The starting design was a 124-residue nanobody modelled against a helical face of an FtsK gamma domain-containing protein from Vibrionaceae. Its CDR3 lay along the target's N-terminal helix, while CDR2 and part of CDR1 met a nearby glutamate and leucine patch. All structures here were predicted, and every binding verdict was calculated from their interfaces, not measured.

Target: MNHDDLMMKLEQREQRILNQVVVGLSEREVFGTSAIQRLCRIGYNFARRIVELGVSEGLFCSVNDYQFSLTEQGKALSEKIKNQQKQPL

Starting nanobody: QVQLQESGGGLVQPGGSLRLSCAASGRTDIVFRMGWFRQAPGKGREFVASIRSYSGKTDYTDSVKGRFTISRDNAKNTMYLQMNNLKPEDTATYYCARGPSSRNYANENFYQHWGQGTQVTVSS

Structure prediction before any mutation:
Amino acid sequence: MNHDDLMMKLEQREQRILNQVVVGLSEREVFGTSAIQRLCRIGYNFARRIVELGVSEGLFCSVNDYQFSLTEQGKALSEKIKNQQKQPL
Amino acid sequence: QVQLQESGGGLVQPGGSLRLSCAASGRTDIVFRMGWFRQAPGKGREFVASIRSYSGKTDYTDSVKGRFTISRDNAKNTMYLQMNNLKPEDTATYYCARGPSSRNYANENFYQHWGQGTQVTVSS
Repeated sequence: MNHDDLMMKLEQREQRILNQVVVGLSEREVFGTSAIQRLCRIGYNFARRIVELGVSEGLFCSVNDYQFSLTEQGKALSEKIKNQQKQPL
Repeated sequence: QVQLQESGGGLVQPGGSLRLSCAASGRTDIVFRMGWFRQAPGKGREFVASIRSYSGKTDYTDSVKGRFTISRDNAKNTMYLQMNNLKPEDTATYYCARGPSSRNYANENFYQHWGQGTQVTVSS
């Protein structure tokens, strides 16, 4: 497995975790990295990367230095993912 | 399974314009990057442009900056590449591609799904 394959798998994992956060924390008014860590069973540094990805994609916004919330786009994405998970065939 | 279909290619004189379309169908991942690559005869496939699904942030290879514009119509689930001031060196097969949102936007190995390509020919 070459370097590009490993990096692609890492980025795919980041995408899956971001989707999990958007769905799993959708009913929270605010959340921090600790909520992401507990939900996804990941370390602090990886949870920080997920926050950075979510902010850069417009799915999270900073409420303050420690707290984040879903944007309207993040809430809409959460509903889209939930709907796709309920459509088998 | 995402399926991608390009259209809009053709023959055009230097200085002309074309708009390529890439329609996505099937079950789609939610957070993703789409892009355009091109391949001239006898050369490798090279990055042209990309757009992020939600932020709308774009990236372009230097040779097309100011001439090409990538955009997306979310209602139609379609990506576009507006190509203006076309030059003979833009002649290639153009492919649309889709992959995870990542910092590696110019590396074709980071795109999972590909269309079959549409030919653009700029005759001198």

Numbering is sequential along each chain. Each variant was built on, and compared with, the best design so far, called the baseline.

The first variant combined V31I and R103T. Binder Val31 had rested against target Glu57, and binder Arg103 had grazed target Glu11. The pair was expected to reduce affinity sharply. No reliable binding pose emerged, so neither substitution could be singled out.

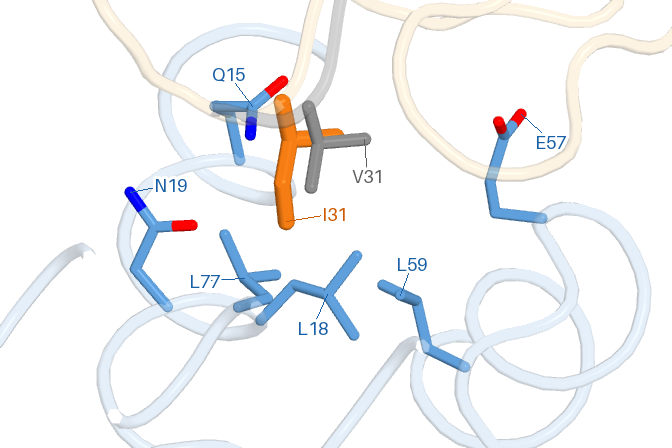
V31I near target Gln15, Leu18 and Glu57, with the old side chain gray, the new one orange and target residues blue. The close-ups each come from a single predicted structure, whose polar contacts are dashed; some don't hold up in repeat predictions, and the text doesn't count them.

Next came I30V with F110Y. Binder Ile30 had no consistent contact, whereas Phe110 lay against target Asp4, Met7, Met8 and Glu11. Together they were expected to reduce affinity, and the placement was too uncertain to show why.

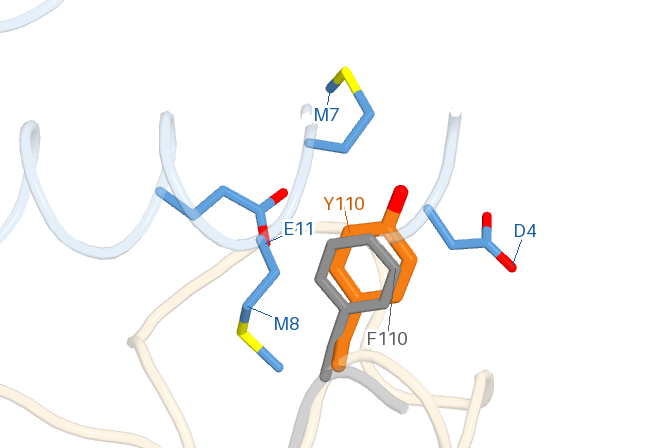
F110Y with target Asp4, Met7, Met8 and Glu11.

R52N replaced the CDR2 arginine that formed a salt bridge with target Glu57. The expected result was reduced affinity. The pose was unresolved, but a short, neutral asparagine probably could not replace that charge pairing.

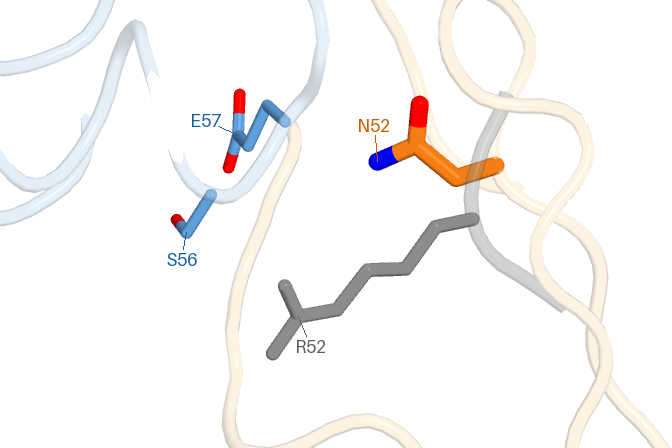
R52N beside target Ser56 and Glu57.

S55T, N104R and F110Y changed binder residues that sat against target Glu57, brushed Glu11 and covered the N-terminal helix, respectively. This variant was expected to reduce affinity greatly, and gave no trustworthy pose to interpret.

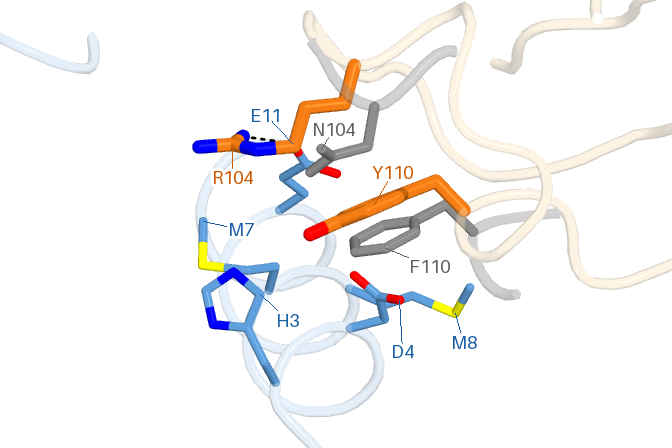
F110Y and N104R with target His3, Asp4, Met7, Met8 and Glu11.

Y54L exchanged the CDR2 tyrosine lying on target Leu59 and Leu77. A large reduction in affinity was expected. The nanobody had no dependable placement, which suggested that hydrophobicity alone could not stand in for the broad ring.

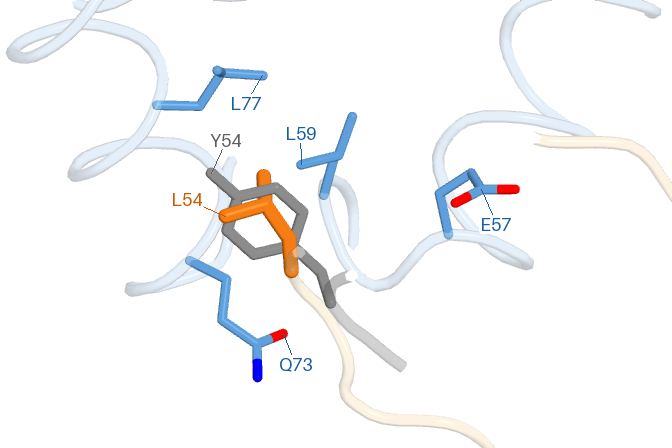
Y54L near target Leu59, Gln73 and Leu77.

F32L was then combined with N104R and F110Y. Binder Phe32 had only skimmed target Gln15, and the other two positions faced the N-terminal helix as before. The trio was expected to enhance affinity and became the baseline. Leu32 nestled among target Gln15, Leu18, Leu53 and Glu57, Tyr110 hydrogen-bonded to Asp4, and Arg104 lightly met His3. Binder Ile30, Tyr54 and Asn77 gained hydrogen bonds to target Gln15, Gln73 and Lys80, respectively. Since both CDR3 substitutions had appeared in a losing variant, a better fit of leucine was a plausible explanation, though F32L was never tested alone.

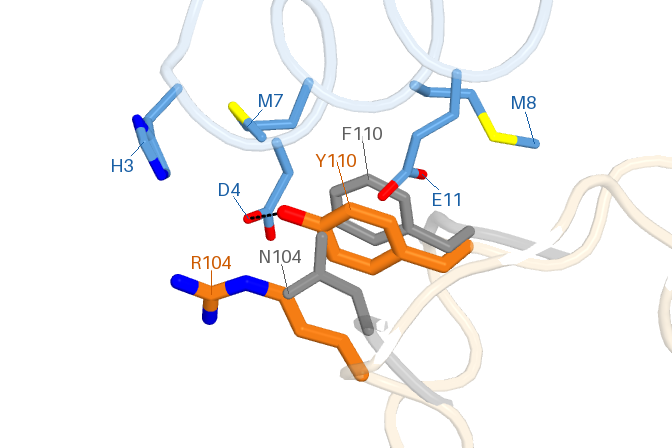
F110Y and N104R alongside target His3, Asp4, Met7 and Glu11.

Y54H revisited the tyrosine, which now touched target Leu59 and Leu77 and made a backbone hydrogen bond to Gln73. It was expected to reduce affinity markedly. Histidine kept those same contacts, so they did not explain the loss, though a smaller, more polar ring may cover the leucines poorly.

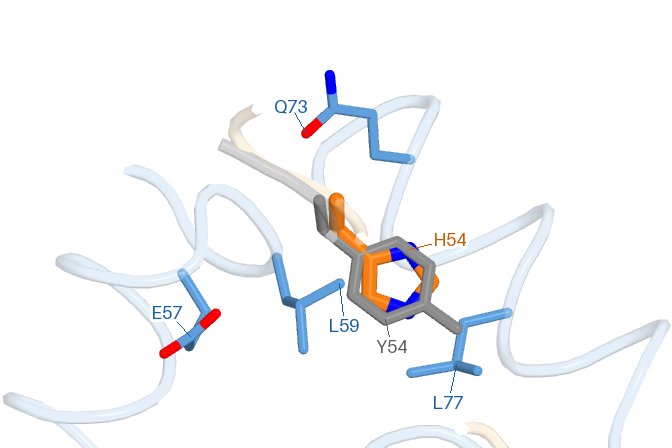
Y54H with target Glu57, Leu59, Gln73 and Leu77.

S55D and Y110G were paired next. Binder Ser55 had shared a backbone hydrogen bond with target Glu57, while Tyr110 engaged Asp4, Met7 and Glu11. The expectation was much reduced affinity, with no credible pose. Aspartate may have repelled Glu57, and glycine left no side chain for the helix, but their effects were not separated.

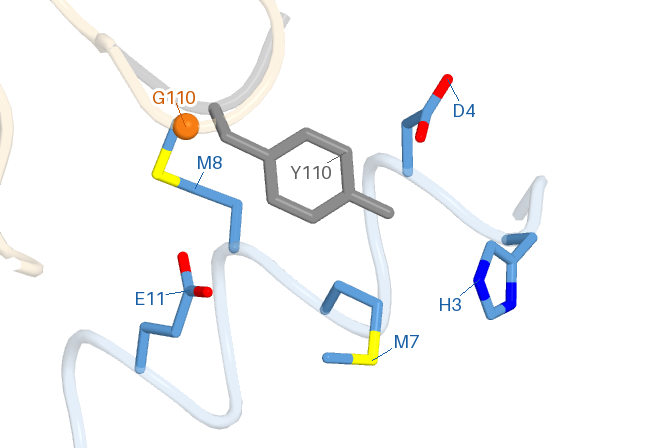
Y110G facing target Asp4, Met7, Met8 and Glu11.

Y110R alone changed that same tyrosine, whose hydrogen bond went to target Asp4. It was expected to enhance affinity and was carried forward. Arginine formed salt bridges with both Asp4 and Glu11 while still lying against Met7. Its positive charge likely suited these two acids, about two helical turns apart, better than a neutral ring.

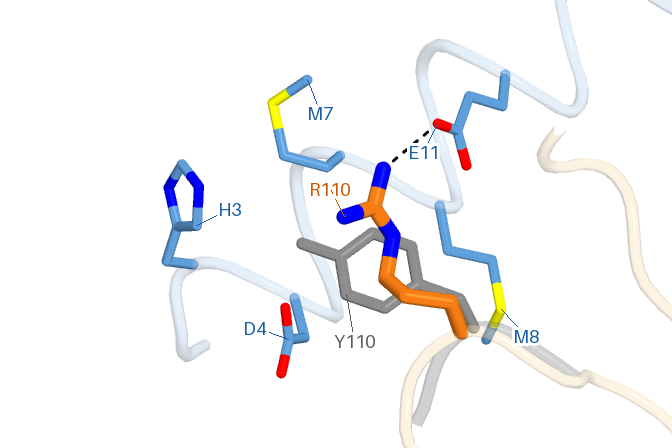
Y110R among target Asp4, Met7 and Glu11.

I30V returned on its own, with binder Ile30 now touching target Gln15, Leu18, Asn19 and Leu77. Enhanced affinity was expected, and the baseline took it on. Valine retained Leu18 and Asn19 and made a backbone hydrogen bond to Asn19, while framework Asn74 gained a bond to target Gln73. The smaller side chain perhaps let CDR1 settle closer. Its earlier loss had come alongside F110Y, before position 30 was engaged.

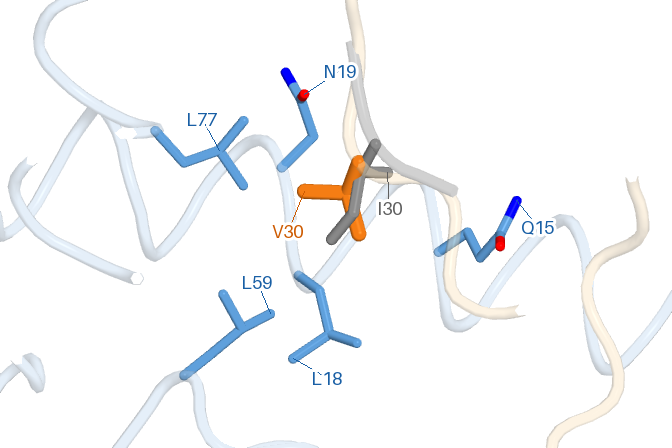
I30V near target Gln15, Leu18, Asn19 and Leu77.

P100L replaced a CDR3 proline resting on target Met8, Glu11, Gln12 and Gln15. This was expected to reduce affinity. Leucine kept all but Met8, and losing proline's backbone constraint may also have loosened the loop.

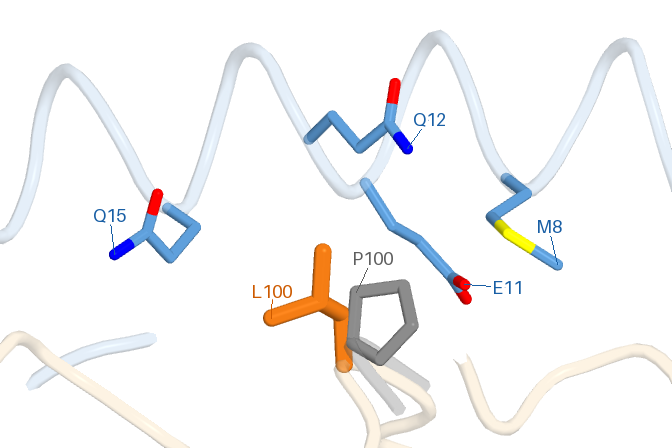
P100L with target Met8, Glu11, Gln12 and Gln15.

R52K, S101R and R110Y came together. Binder Arg52 was by then only grazing target Glu57, Ser101 hydrogen-bonded to Glu11, and Arg110 bridged Asp4 and Glu11. Affinity was expected to be greatly reduced. Lys52 formed a salt bridge with Glu57, but Arg101 met target Leu53 instead of Glu11, and Tyr110 offered hydrogen bonds to Asp4 in place of both salt bridges. Binder Asn107 and Asn109 also lost Asp4. The weakened hold on the acidic helix probably outweighed gains elsewhere.

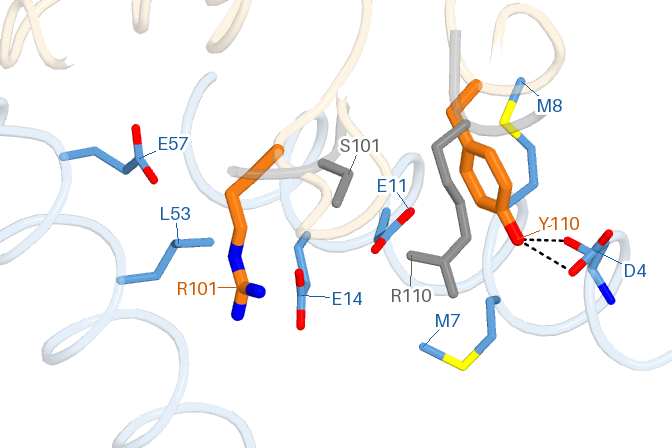
R110Y and S101R with target Asp4, Glu11, Leu53 and Glu57.

V30S altered the binder valine that sat against target Leu18 and Asn19. The substitution was expected to reduce affinity. Serine made a backbone hydrogen bond to Gln15 but lost both neighbours, and binder Asn74 lost its bond to target Lys80. New hydrogen bonds from binder Thr28 and Arg52 apparently did not repay the missing nonpolar contact.

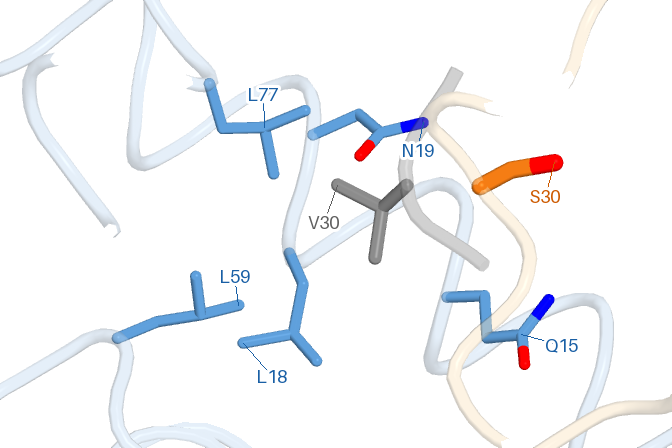
V30S beside target Gln15, Leu18 and Asn19.

D29E and S55T changed binder residues that touched target Asn19 and shared a backbone bond with Glu57, respectively. The pair was expected to enhance affinity and joined the baseline. Glu29 only brushed target Asn19, Leu77 and Ile81, and Thr55 leaned on Glu57. Binder Gly26 gained a backbone bond to target Gln84, and Val30 reached Gln15 and Leu59. CDR1 may have seated better, but neither substitution could take the credit alone.

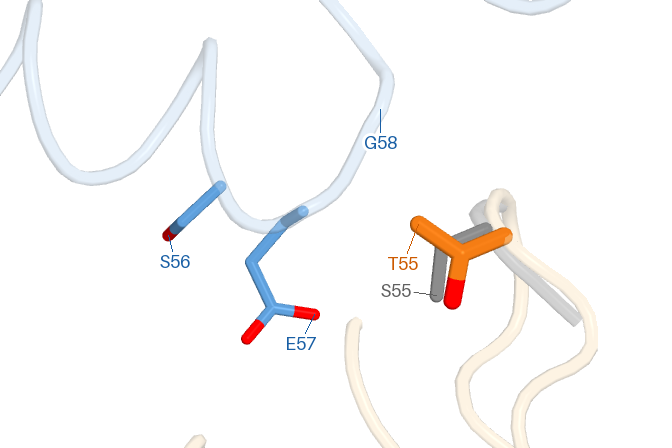
S55T next to target Ser56, Glu57 and Gly58.

L32S replaced the binder leucine lodged among target Gln15, Leu18, Leu53 and Glu57. A steep reduction in affinity was expected. Serine kept only faint contact with Gln15, binder Gly26 and Thr28 lost backbone bonds to target Gln84, and Thr28 left Lys80. Leucine thus seemed to anchor the loop, filling a space too large for serine and perhaps awkward for phenylalanine.

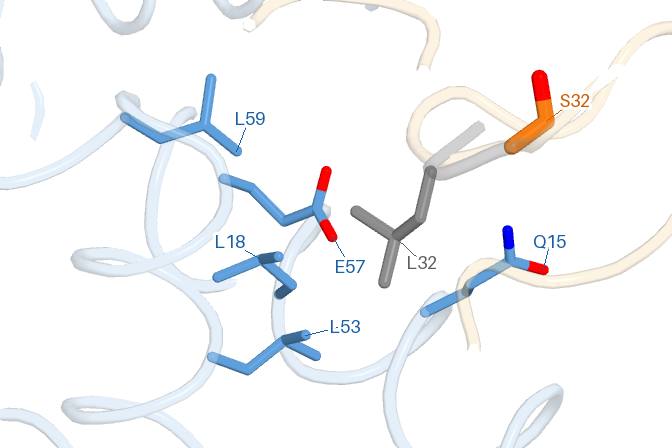
L32S with target Gln15, Leu18, Leu53 and Glu57.

V31F, S102G and Y111L changed peripheral binder residues: Val31 grazed target Gln15, Ser102 skimmed Glu11, Leu53 and Glu57, and Tyr111 brushed Met8. They were expected to reduce affinity. Phe31 and Leu111 remained marginal, and Gly102 had no lasting contact. The cost was probably indirect, as binder Leu32 and Ser101 lost hydrogen bonds to target Gln15 and Glu11, respectively.

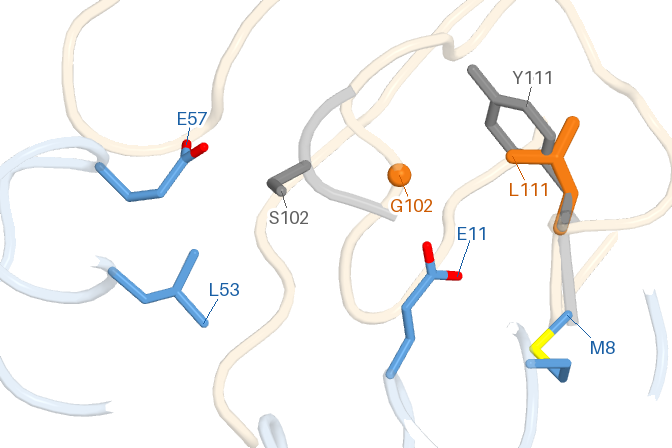
S102G and Y111L near target Met8, Glu11, Leu53 and Glu57.

Y54K was combined with P100L. Binder Tyr54 had covered target Gly58, Leu59, Gln73 and Leu77, and Pro100 still sat on the N-terminal helix. The variant was expected to reduce affinity substantially. Its pose could not be established, but the result agreed with earlier losses at both positions.

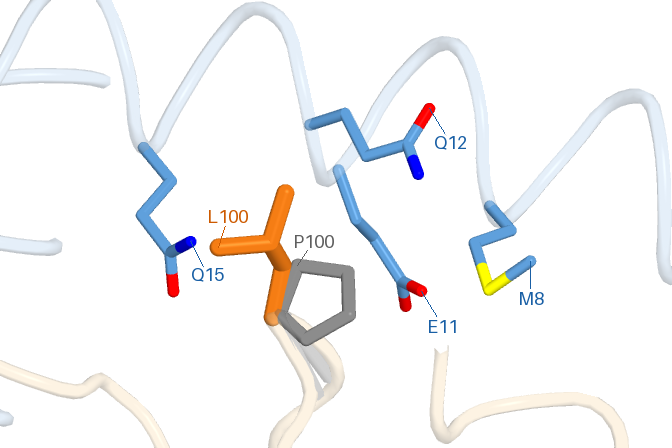
P100L, laid onto the earlier design's pose, with target Met8, Glu11, Gln12 and Gln15.

The best design overall carried D29E, I30V, F32L, S55T, N104R and F110R. It had a confidently modelled interface and was expected to enhance affinity greatly over the start.

Final nanobody: QVQLQESGGGLVQPGGSLRLSCAASGRTEVVLRMGWFRQAPGKGREFVASIRSYTGKTDYTDSVKGRFTISRDNAKNTMYLQMNNLKPEDTATYYCARGPSSRRYANENRYQHWGQGTQVTVSS

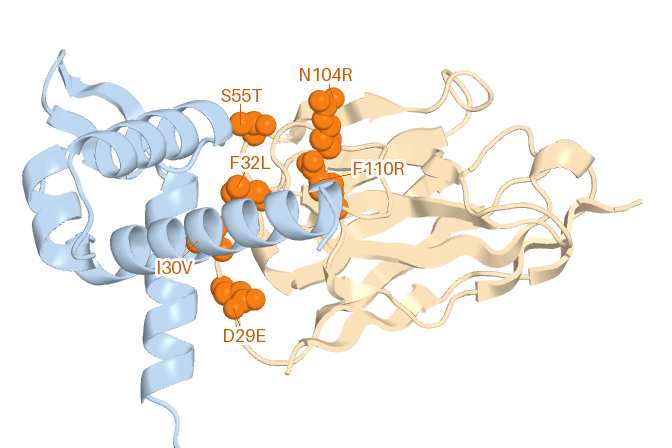
The final complex, with the target pale blue, the binder pale orange and side chains differing from the start as orange spheres.

On the target's acidic N-terminal helix, the predictions favored a positively charged Arg110 spanning Asp4 and Glu11, supported by hydrogen bonds from binder Ser101, Asn107 and Asn109, with Pro100 against Met8. Around target Gln15, Leu18 and Leu53, they favored modest aliphatic side chains, namely Val30 and Leu32. Target Leu59 and Leu77 were best served by binder Tyr54, and Glu57 by a basic partner such as Arg52. Binder Gly26, Thr28 and framework Asn74, Ala75 and Asn77 completed the interface with hydrogen bonds to target Lys80 or Gln84. The changes to avoid, by these predictions, were serine at binder position 30 or 32, asparagine at 52, leucine at 100, any tested replacement of Tyr54, and loss of the positive charge at 110.